The target is an addiction module antidote protein of the HigA family, from Candidatus Brocadiales.

Target sequence: MTRQPTHPGEILKEDVFPALKLKPSKAAEALQISRQYMSDILNCHKPLTPFLCLKVGKLAGNGPELWMNMQSKYNLWEAQQNRENQKILAGVPTLKDLESTLKG

Starting nanobody, numbered sequentially: QVQLQESGGGSVQAGGSLKLSCAASGRTSSIKAMGWFRQAPGQDREFVATIYSLGITNYADSVKGRFTISRDNAKNTGYLQMNSLKPEDTAVYYCAASDVFLLLPGRGDNYWGQGTQVTVSS

A model of the two together, with the target as the first chain:
Amino acid sequence: MTRQPTHPGEILKEDVFPALKLKPSKAAEALQISRQYMSDILNCHKPLTPFLCLKVGKLAGNGPELWMNMQSKYNLWEAQQNRENQKILAGVPTLKDLESTLKG
Amino acid sequence: QVQLQESGGGSVQAGGSLKLSCAASGRTSSIKAMGWFRQAPGQDREFVATIYSLGITNYADSVKGRFTISRDNAKNTGYLQMNSLKPEDTAVYYCAASDVFLLLPGRGDNYWGQGTQVTVSS
């Protein structure tokens, strides 16, 4: 499946922060990050690190796993869409391929 | 608009099991979180478990390893399997749902079921 998964920043921007009536500037203060870093997260330019997932999960009360799992799905999709990664991946053998080479 | 109907509550001896169901009707495609809370007499409503539309689950520490939340999307029904029940698990259990990725006990925008009593005897 190649459909773009939801970036967790989009959920924070469009769903969670509005539902909490929490402005981005106040969220940045509470999360102890710069306003620029907050903006990068909300505009889906930067990933939620595991520690940021812990902080966001505590602030929002919904735990870190929601955030970390969304970010992981997005990261995997992003890696799959990268043309350089696709070229390199094409050269990676399966174990079966590798076993055939070893026989021969 | 979403309506929630709980079932499966009852009385059981300590160590026993119960399975709660929560049937959702109405605009169920908008539900992003479904979960369970419980309230013992004289206590605040306590988080038990949440399942998000993405399949991710979250549990209160007090129930991890004993309770399992699941969802049947075709039936729009959530389930809470409760094993190894203890007297401390005695409470009214409430199903809840939300149109956002938040399911917190004090929010006015959650949908709530009527509650089902679970009683665990020593």

All structures and binding effects described here are computed, not measured.

Problem: What does p.Phe101Met/p.Leu104Ile do to the binder's CDR3 loop? Phe101 rests against the target's Ile11 and Leu66, and its backbone hydrogen-bonds to Asp15 and Asn62. Leu104 meets target Gly61.

Solution: The variant is inferior by the score, so the starting design stays. It cannot be placed confidently on the target. Both side chains remain hydrophobic, which suggests that shape matters at one or both positions.

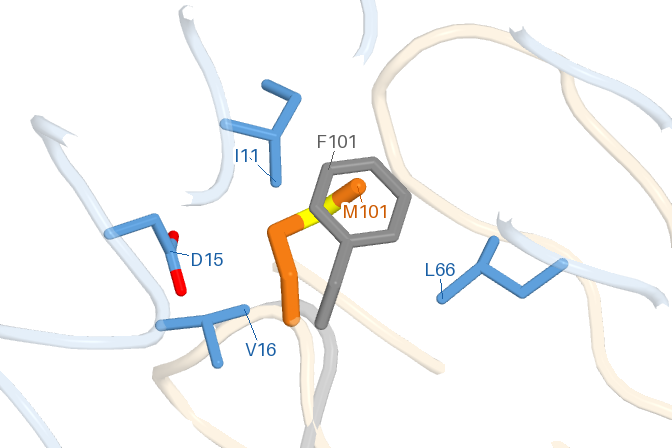
The p.Phe101Met site with target Ile11, Asp15, Val16 and Leu66, showing the old side chain in gray, the new one in orange and the target in blue. The close-ups each come from a single predicted structure, whose polar contacts are dashed; the text counts only contacts that most of the models share.

Problem: Does p.Asp99Ser matter, given that the binder's Asp99 only grazes target Asp15?

Solution: Predicted binding is essentially unchanged, and the mutation is not kept. Serine is just as marginal a contact, so the acid it replaces probably matters little.

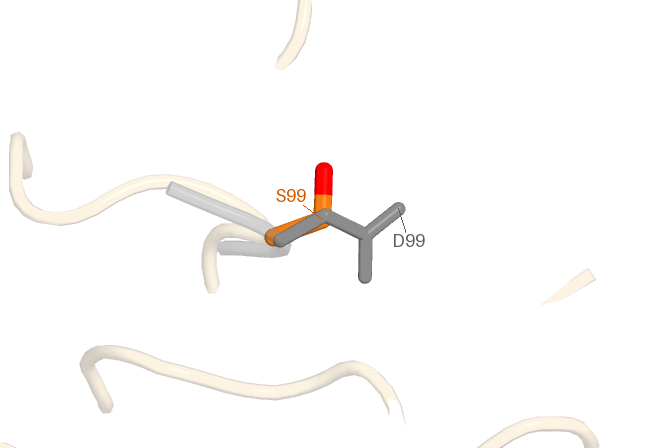
The p.Asp99Ser site, with no target residue close enough to draw.

Problem: The binder's Val100 lies against target Asp15 and Ala19. How does p.Val100Thr fare?

Solution: It is predicted to boost binding and becomes the best design so far. Thr100 keeps Ala19 but leaves Asp15, while binder Ile56 and Arg107 stop pressing on target Glu65 and Ala19, respectively. These losses don't explain the gain, though a polar group may suit the acidic surroundings better than a methyl.

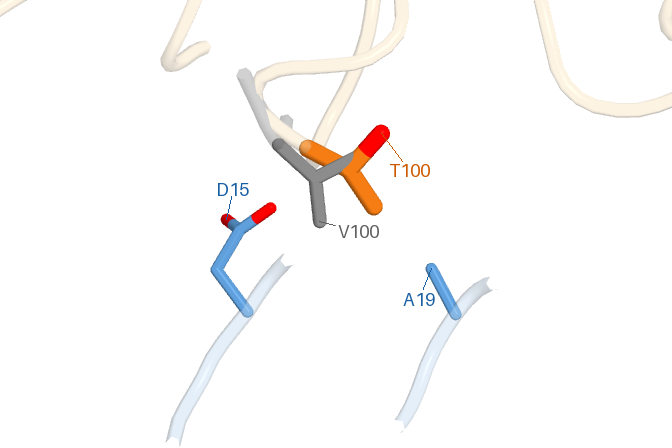
The p.Val100Thr site beside target Asp15 and Ala19.

Problem: What about p.Tyr52Phe/p.Arg107Lys? In the binder's CDR2, Tyr52 touches target Leu66, while Arg107 in CDR3 skims Ala19 and Leu20.

Solution: This is a predicted loss. Phe52 touches target Asn62 and Leu66, but Lys107 finds no lasting partner. Binder Ile56 and Asn58 pick up Glu65 and Asn62, while Leu102 and Leu104 lose Val16 and Gly61. Contact seems to shift toward CDR2 at CDR3's expense.

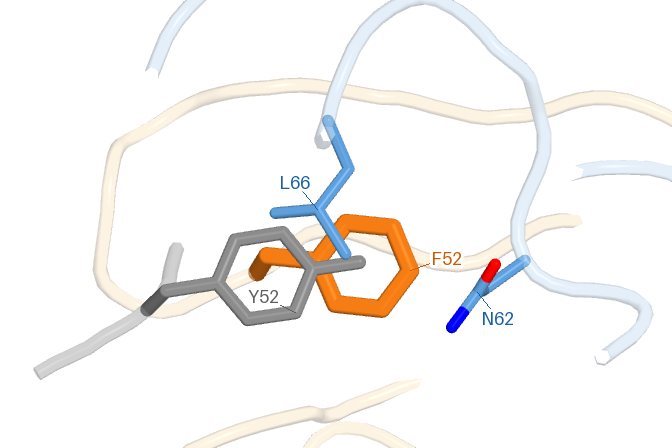
The p.Tyr52Phe site with target Asn62 and Leu66.

Problem: What follows from p.Asp99Ala/p.Leu102Ser? The binder's Asp99 hardly reaches target Asp15, and Leu102 nestles among Val16, Leu20 and Ala60.

Solution: Predicted binding falls sharply, and no reliable complex emerges. A small, polar serine probably leaves that hydrophobic patch uncovered, although it is not tested alone.

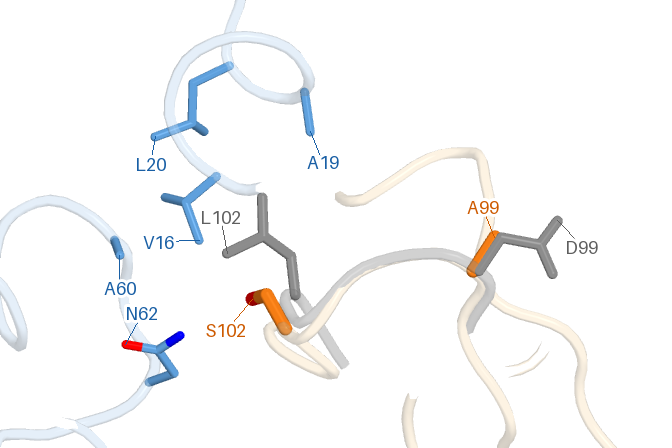
The p.Asp99Ala/p.Leu102Ser variant overlaid on the earlier pose, near target Val16, Leu20 and Ala60.

Problem: How does a larger ring, p.Phe101Trp, compare? The binder's Phe101 contacts target Ile11, Asp15 and Leu66, with backbone hydrogen bonds to Asp15 and Asn62.

Solution: This mutation alone is predicted to diminish binding greatly, leaving the binder's position uncertain. Tryptophan may be too bulky for the space, which could also displace the hydrogen-bonded backbone.

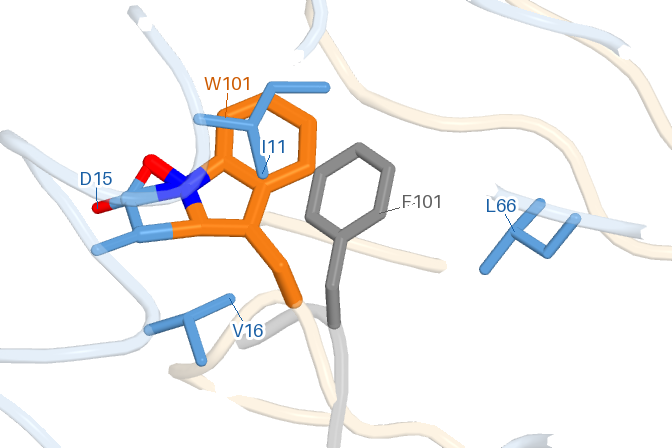
The p.Phe101Trp site with target Ile11, Asp15, Val16 and Leu66.

Problem: With binder Asp99 at the fringe of target Asp15 and Thr100 against Ala19, what does p.Asp99Ser/p.Thr100Asn bring?

Solution: It brings a predicted gain, and both mutations carry forward. The contacts stay the same, so they offer no explanation. Ser99 made little difference earlier, hinting that the polar Asn100 contributes, but here the two arrive together.

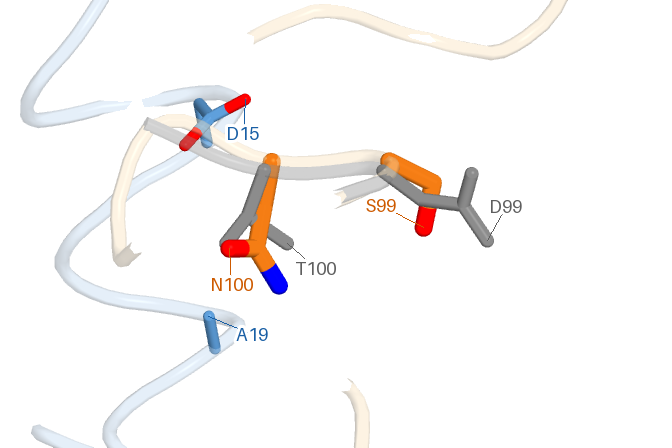
The p.Asp99Ser/p.Thr100Asn sites with target Asp15 and Ala19.

Problem: The binder's Tyr52 leans on target Leu66, and Leu104 on Gly61. What happens with p.Tyr52Phe/p.Leu104Phe?

Solution: The variant is far inferior by the score. Phe52 keeps Leu66, but Phe104 only brushes target Ala60 and Gly61, and binder Asn100 loses Ala19. A rigid ring may fit poorly against the target's backbone at Gly61, though the missing tyrosine hydroxyl could also count.

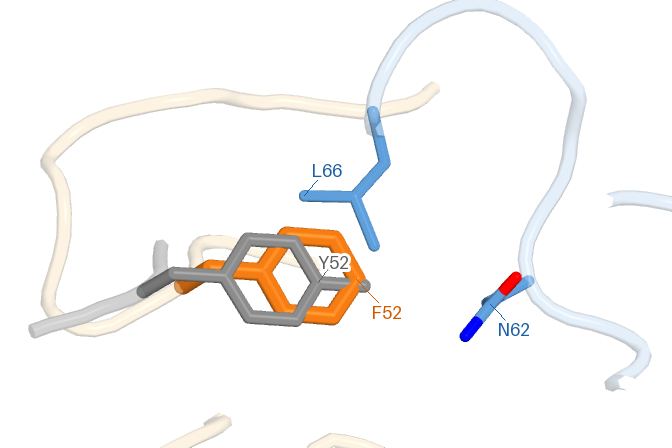
The p.Tyr52Phe site beside target Asn62 and Leu66.

Problem: What is the effect of p.Asn58Lys/p.Leu102Ile? The binder's Asn58 lightly touches target Asn62 and Glu65, and Leu102 covers Val16, Ala19 and Leu20.

Solution: The predicted loss is large, with no dependable binding arrangement. Isoleucine branches closer to the backbone than leucine and may fit the patch poorly, but the new lysine could be responsible too.

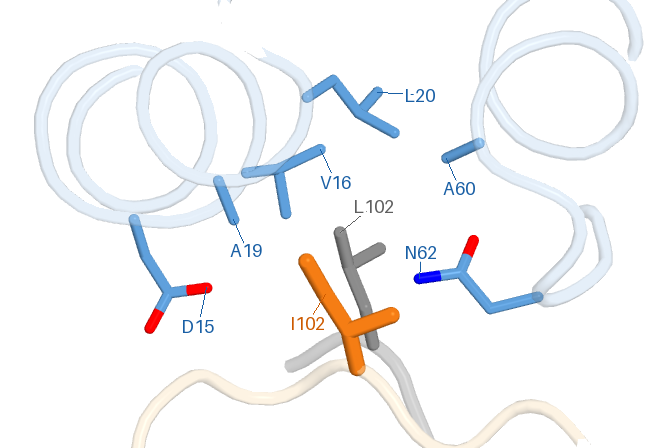
The p.Leu102Ile site overlaid on the earlier pose, with target Val16, Ala19 and Leu20.

Problem: How do the hydrophobic swaps p.Ile56Val/p.Leu102Met fare? Binder Ile56 spans target Leu66, Asn69 and Met70, while Leu102 sits on Val16, Ala19 and Leu20.

Solution: Together they are predicted to diminish binding severely, and the docking is unreliable. Valine shortens one contact residue and methionine makes the other more flexible, so either could loosen the fit.

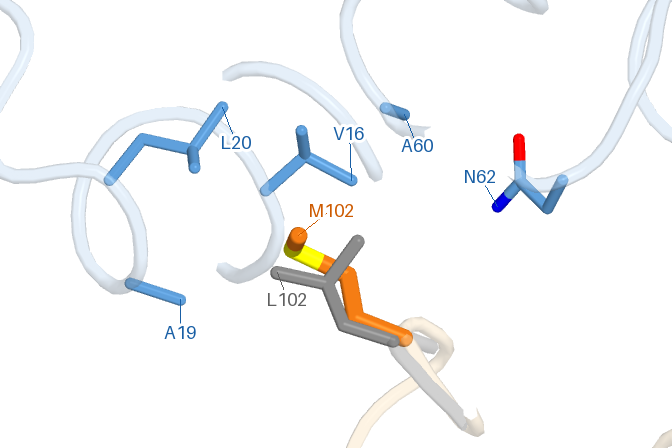
The p.Leu102Met site with target Val16, Ala19, Leu20 and Ala60.

Problem: What does p.Ser99Ala/p.Phe101Gln do? Binder Ser99 scarcely meets target Asp15, while Phe101 contacts Ile11, Asp15 and Leu66 and hydrogen-bonds through its backbone to Asp15 and Asn62.

Solution: By the score it is much inferior, and its placement is unresolved. Glutamine has the same backbone groups, but its polar side chain is probably a poor substitute for a ring beside target Ile11 and Leu66.

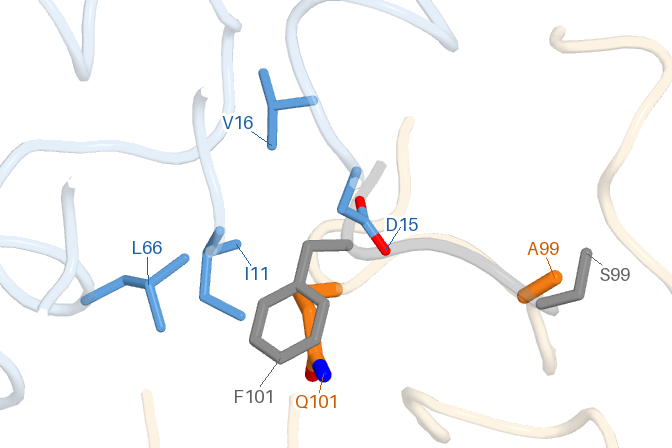
The p.Ser99Ala/p.Phe101Gln variant overlaid on the earlier pose, with target Ile11, Asp15 and Leu66.

Problem: In the binder's CDR2, Leu54 touches target Thr6 and Met70, and Asn58 grazes Asn62 and Glu65. How does p.Leu54Ile/p.Asn58Gln compare?

Solution: The pair is superior by the score and becomes the best design so far. Ile54 keeps Met70 but gives up Thr6. Gln58 hydrogen-bonds to the backbone of target Asn62 and meets Leu66, and binder Ile56 now reaches Lys73. Glutamine's extra length plausibly allows that bond, though neither mutation is tested separately.

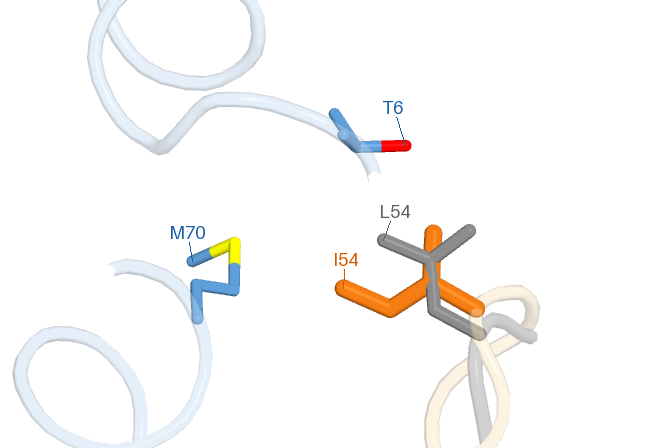
The p.Leu54Ile site with target Thr6 and Met70.

Problem: What comes of p.Tyr52Ile/p.Ile56Ser? Binder Tyr52 rests on target Leu66, and Ile56 lies along Leu66, Asn69, Met70 and Lys73.

Solution: A steep predicted loss follows, with no trustworthy model of the complex. Both side chains shrink, probably stripping hydrophobic cover from this target helix.

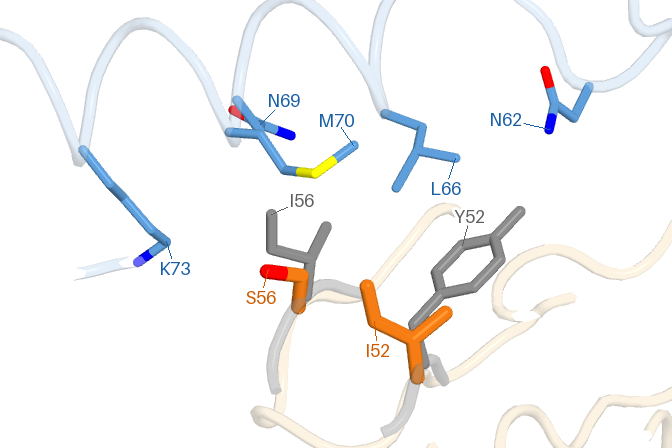
The p.Tyr52Ile/p.Ile56Ser variant overlaid on the earlier pose, with target Leu66, Asn69, Met70 and Lys73.

Problem: Binder Ser99 just reaches target Asp15, and Asn100 touches Ala19. What does p.Ser99Tyr/p.Asn100Val change?

Solution: It is predicted to diminish binding. Tyr99 remains peripheral, and Val100 contacts both Asp15 and Ala19. Binder Leu102 trades target Ala19 for Asn62, and Ile56 loses Lys73. The result fits a preference for polarity at position 100, although tyrosine may contribute.

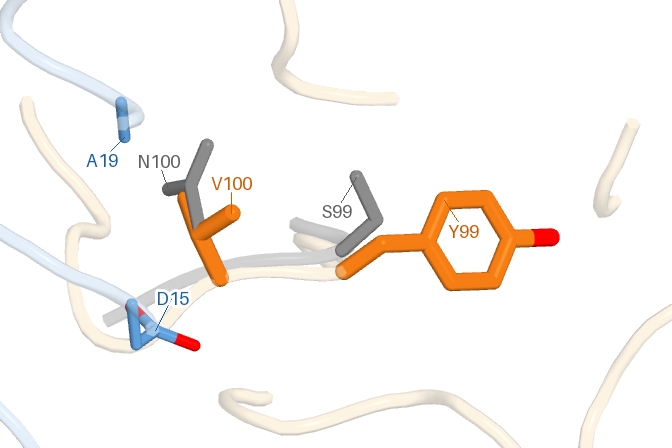
The p.Ser99Tyr/p.Asn100Val sites with target Asp15 and Ala19.

Problem: How does p.Leu102Pro/p.Leu104Val perform? Binder Leu102 sits among target Val16, Ala19, Leu20 and Ala60, with Leu104 against Gly61.

Solution: Predicted binding drops a long way, and the binder cannot be positioned with confidence. Both replacements have less reach, and proline may also distort the loop.

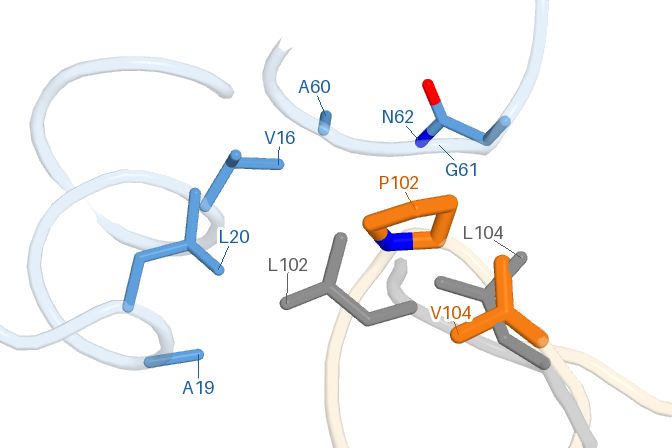
The p.Leu102Pro/p.Leu104Val variant overlaid on the earlier pose, with target Val16, Leu20, Ala60 and Gly61.

Problem: What about p.Tyr52Asp/p.Phe101Met? Binder Tyr52 contacts target Leu66, while Phe101 touches Ile11 and Asp15 and makes its backbone bonds to Asp15 and Asn62.

Solution: The variant is markedly inferior by the score and yields no convincing complex. Aspartate would put a charge beside hydrophobic Leu66, and methionine lacks the flat ring, so both may hurt.

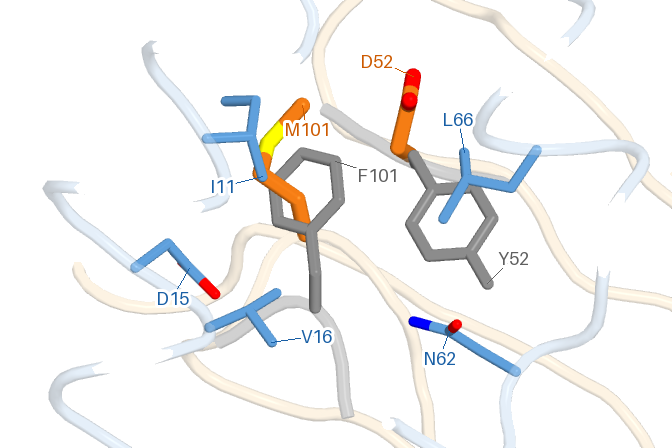
The p.Tyr52Asp/p.Phe101Met variant overlaid on the earlier pose, with target Ile11, Asp15, Asn62 and Leu66.

Problem: What do the charges in p.Gln58Glu/p.Leu102Lys do? Binder Gln58 bonds to the backbone of target Asn62 and touches Leu66, while Leu102 contacts Val16, Ala19, Leu20 and Ala60.

Solution: The predicted loss is heavy, and the binding mode is uncertain. Glutamate lacks glutamine's hydrogen-bond donor, and lysine brings charge to a hydrophobic patch. Either could account for it.

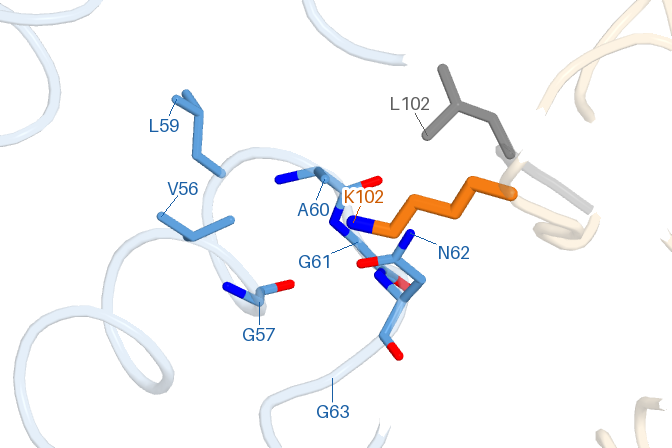
The p.Leu102Lys site overlaid on the earlier pose, with target Val56, Ala60, Gly61 and Asn62.

The best design overall carries p.Leu54Ile/p.Asn58Gln/p.Asp99Ser/p.Val100Asn. It is far superior to the start by the score, and its predicted interface is moderately confident.

Final sequence: QVQLQESGGGSVQAGGSLKLSCAASGRTSSIKAMGWFRQAPGQDREFVATIYSIGITQYADSVKGRFTISRDNAKNTGYLQMNSLKPEDTAVYYCAASSNFLLLPGRGDNYWGQGTQVTVSS

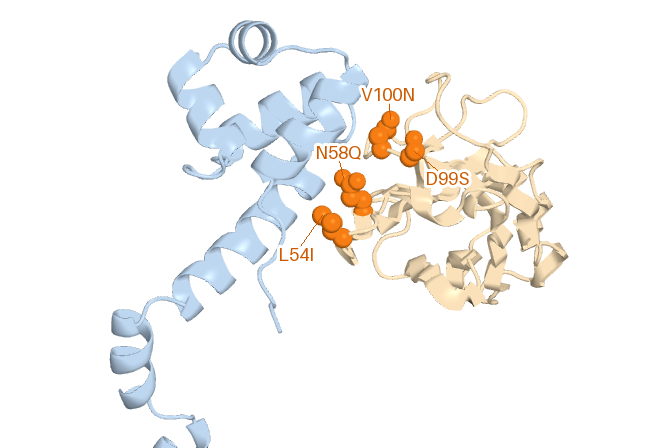
The final complex, with the target in pale blue, the binder in pale orange and the mutated side chains as orange spheres.

The predictions favor a binder with closely fitted hydrophobic side chains in CDR3: Phe101 against target Ile11 and Asp15, with backbone bonds to Asp15 and Asn62; Leu102 among Val16, Ala19, Leu20 and Ala60; and Leu104 against Gly61. Beside them, a small polar residue such as asparagine is preferred at position 100, while position 99 hardly engages the target.

In CDR2, they favor Tyr52, Ile54 and Ile56 covering the target helix from Leu66 to Lys73, with Gln58 reaching the backbone of Asn62.

They argue against enlarging Phe101 and against shrinking, reshaping or adding charge to the hydrophobic contacts. Every variant that alters binder position 52, 56, 101, 102 or 104 is a predicted loss, even with conservative swaps, though only p.Phe101Trp isolates one of those positions.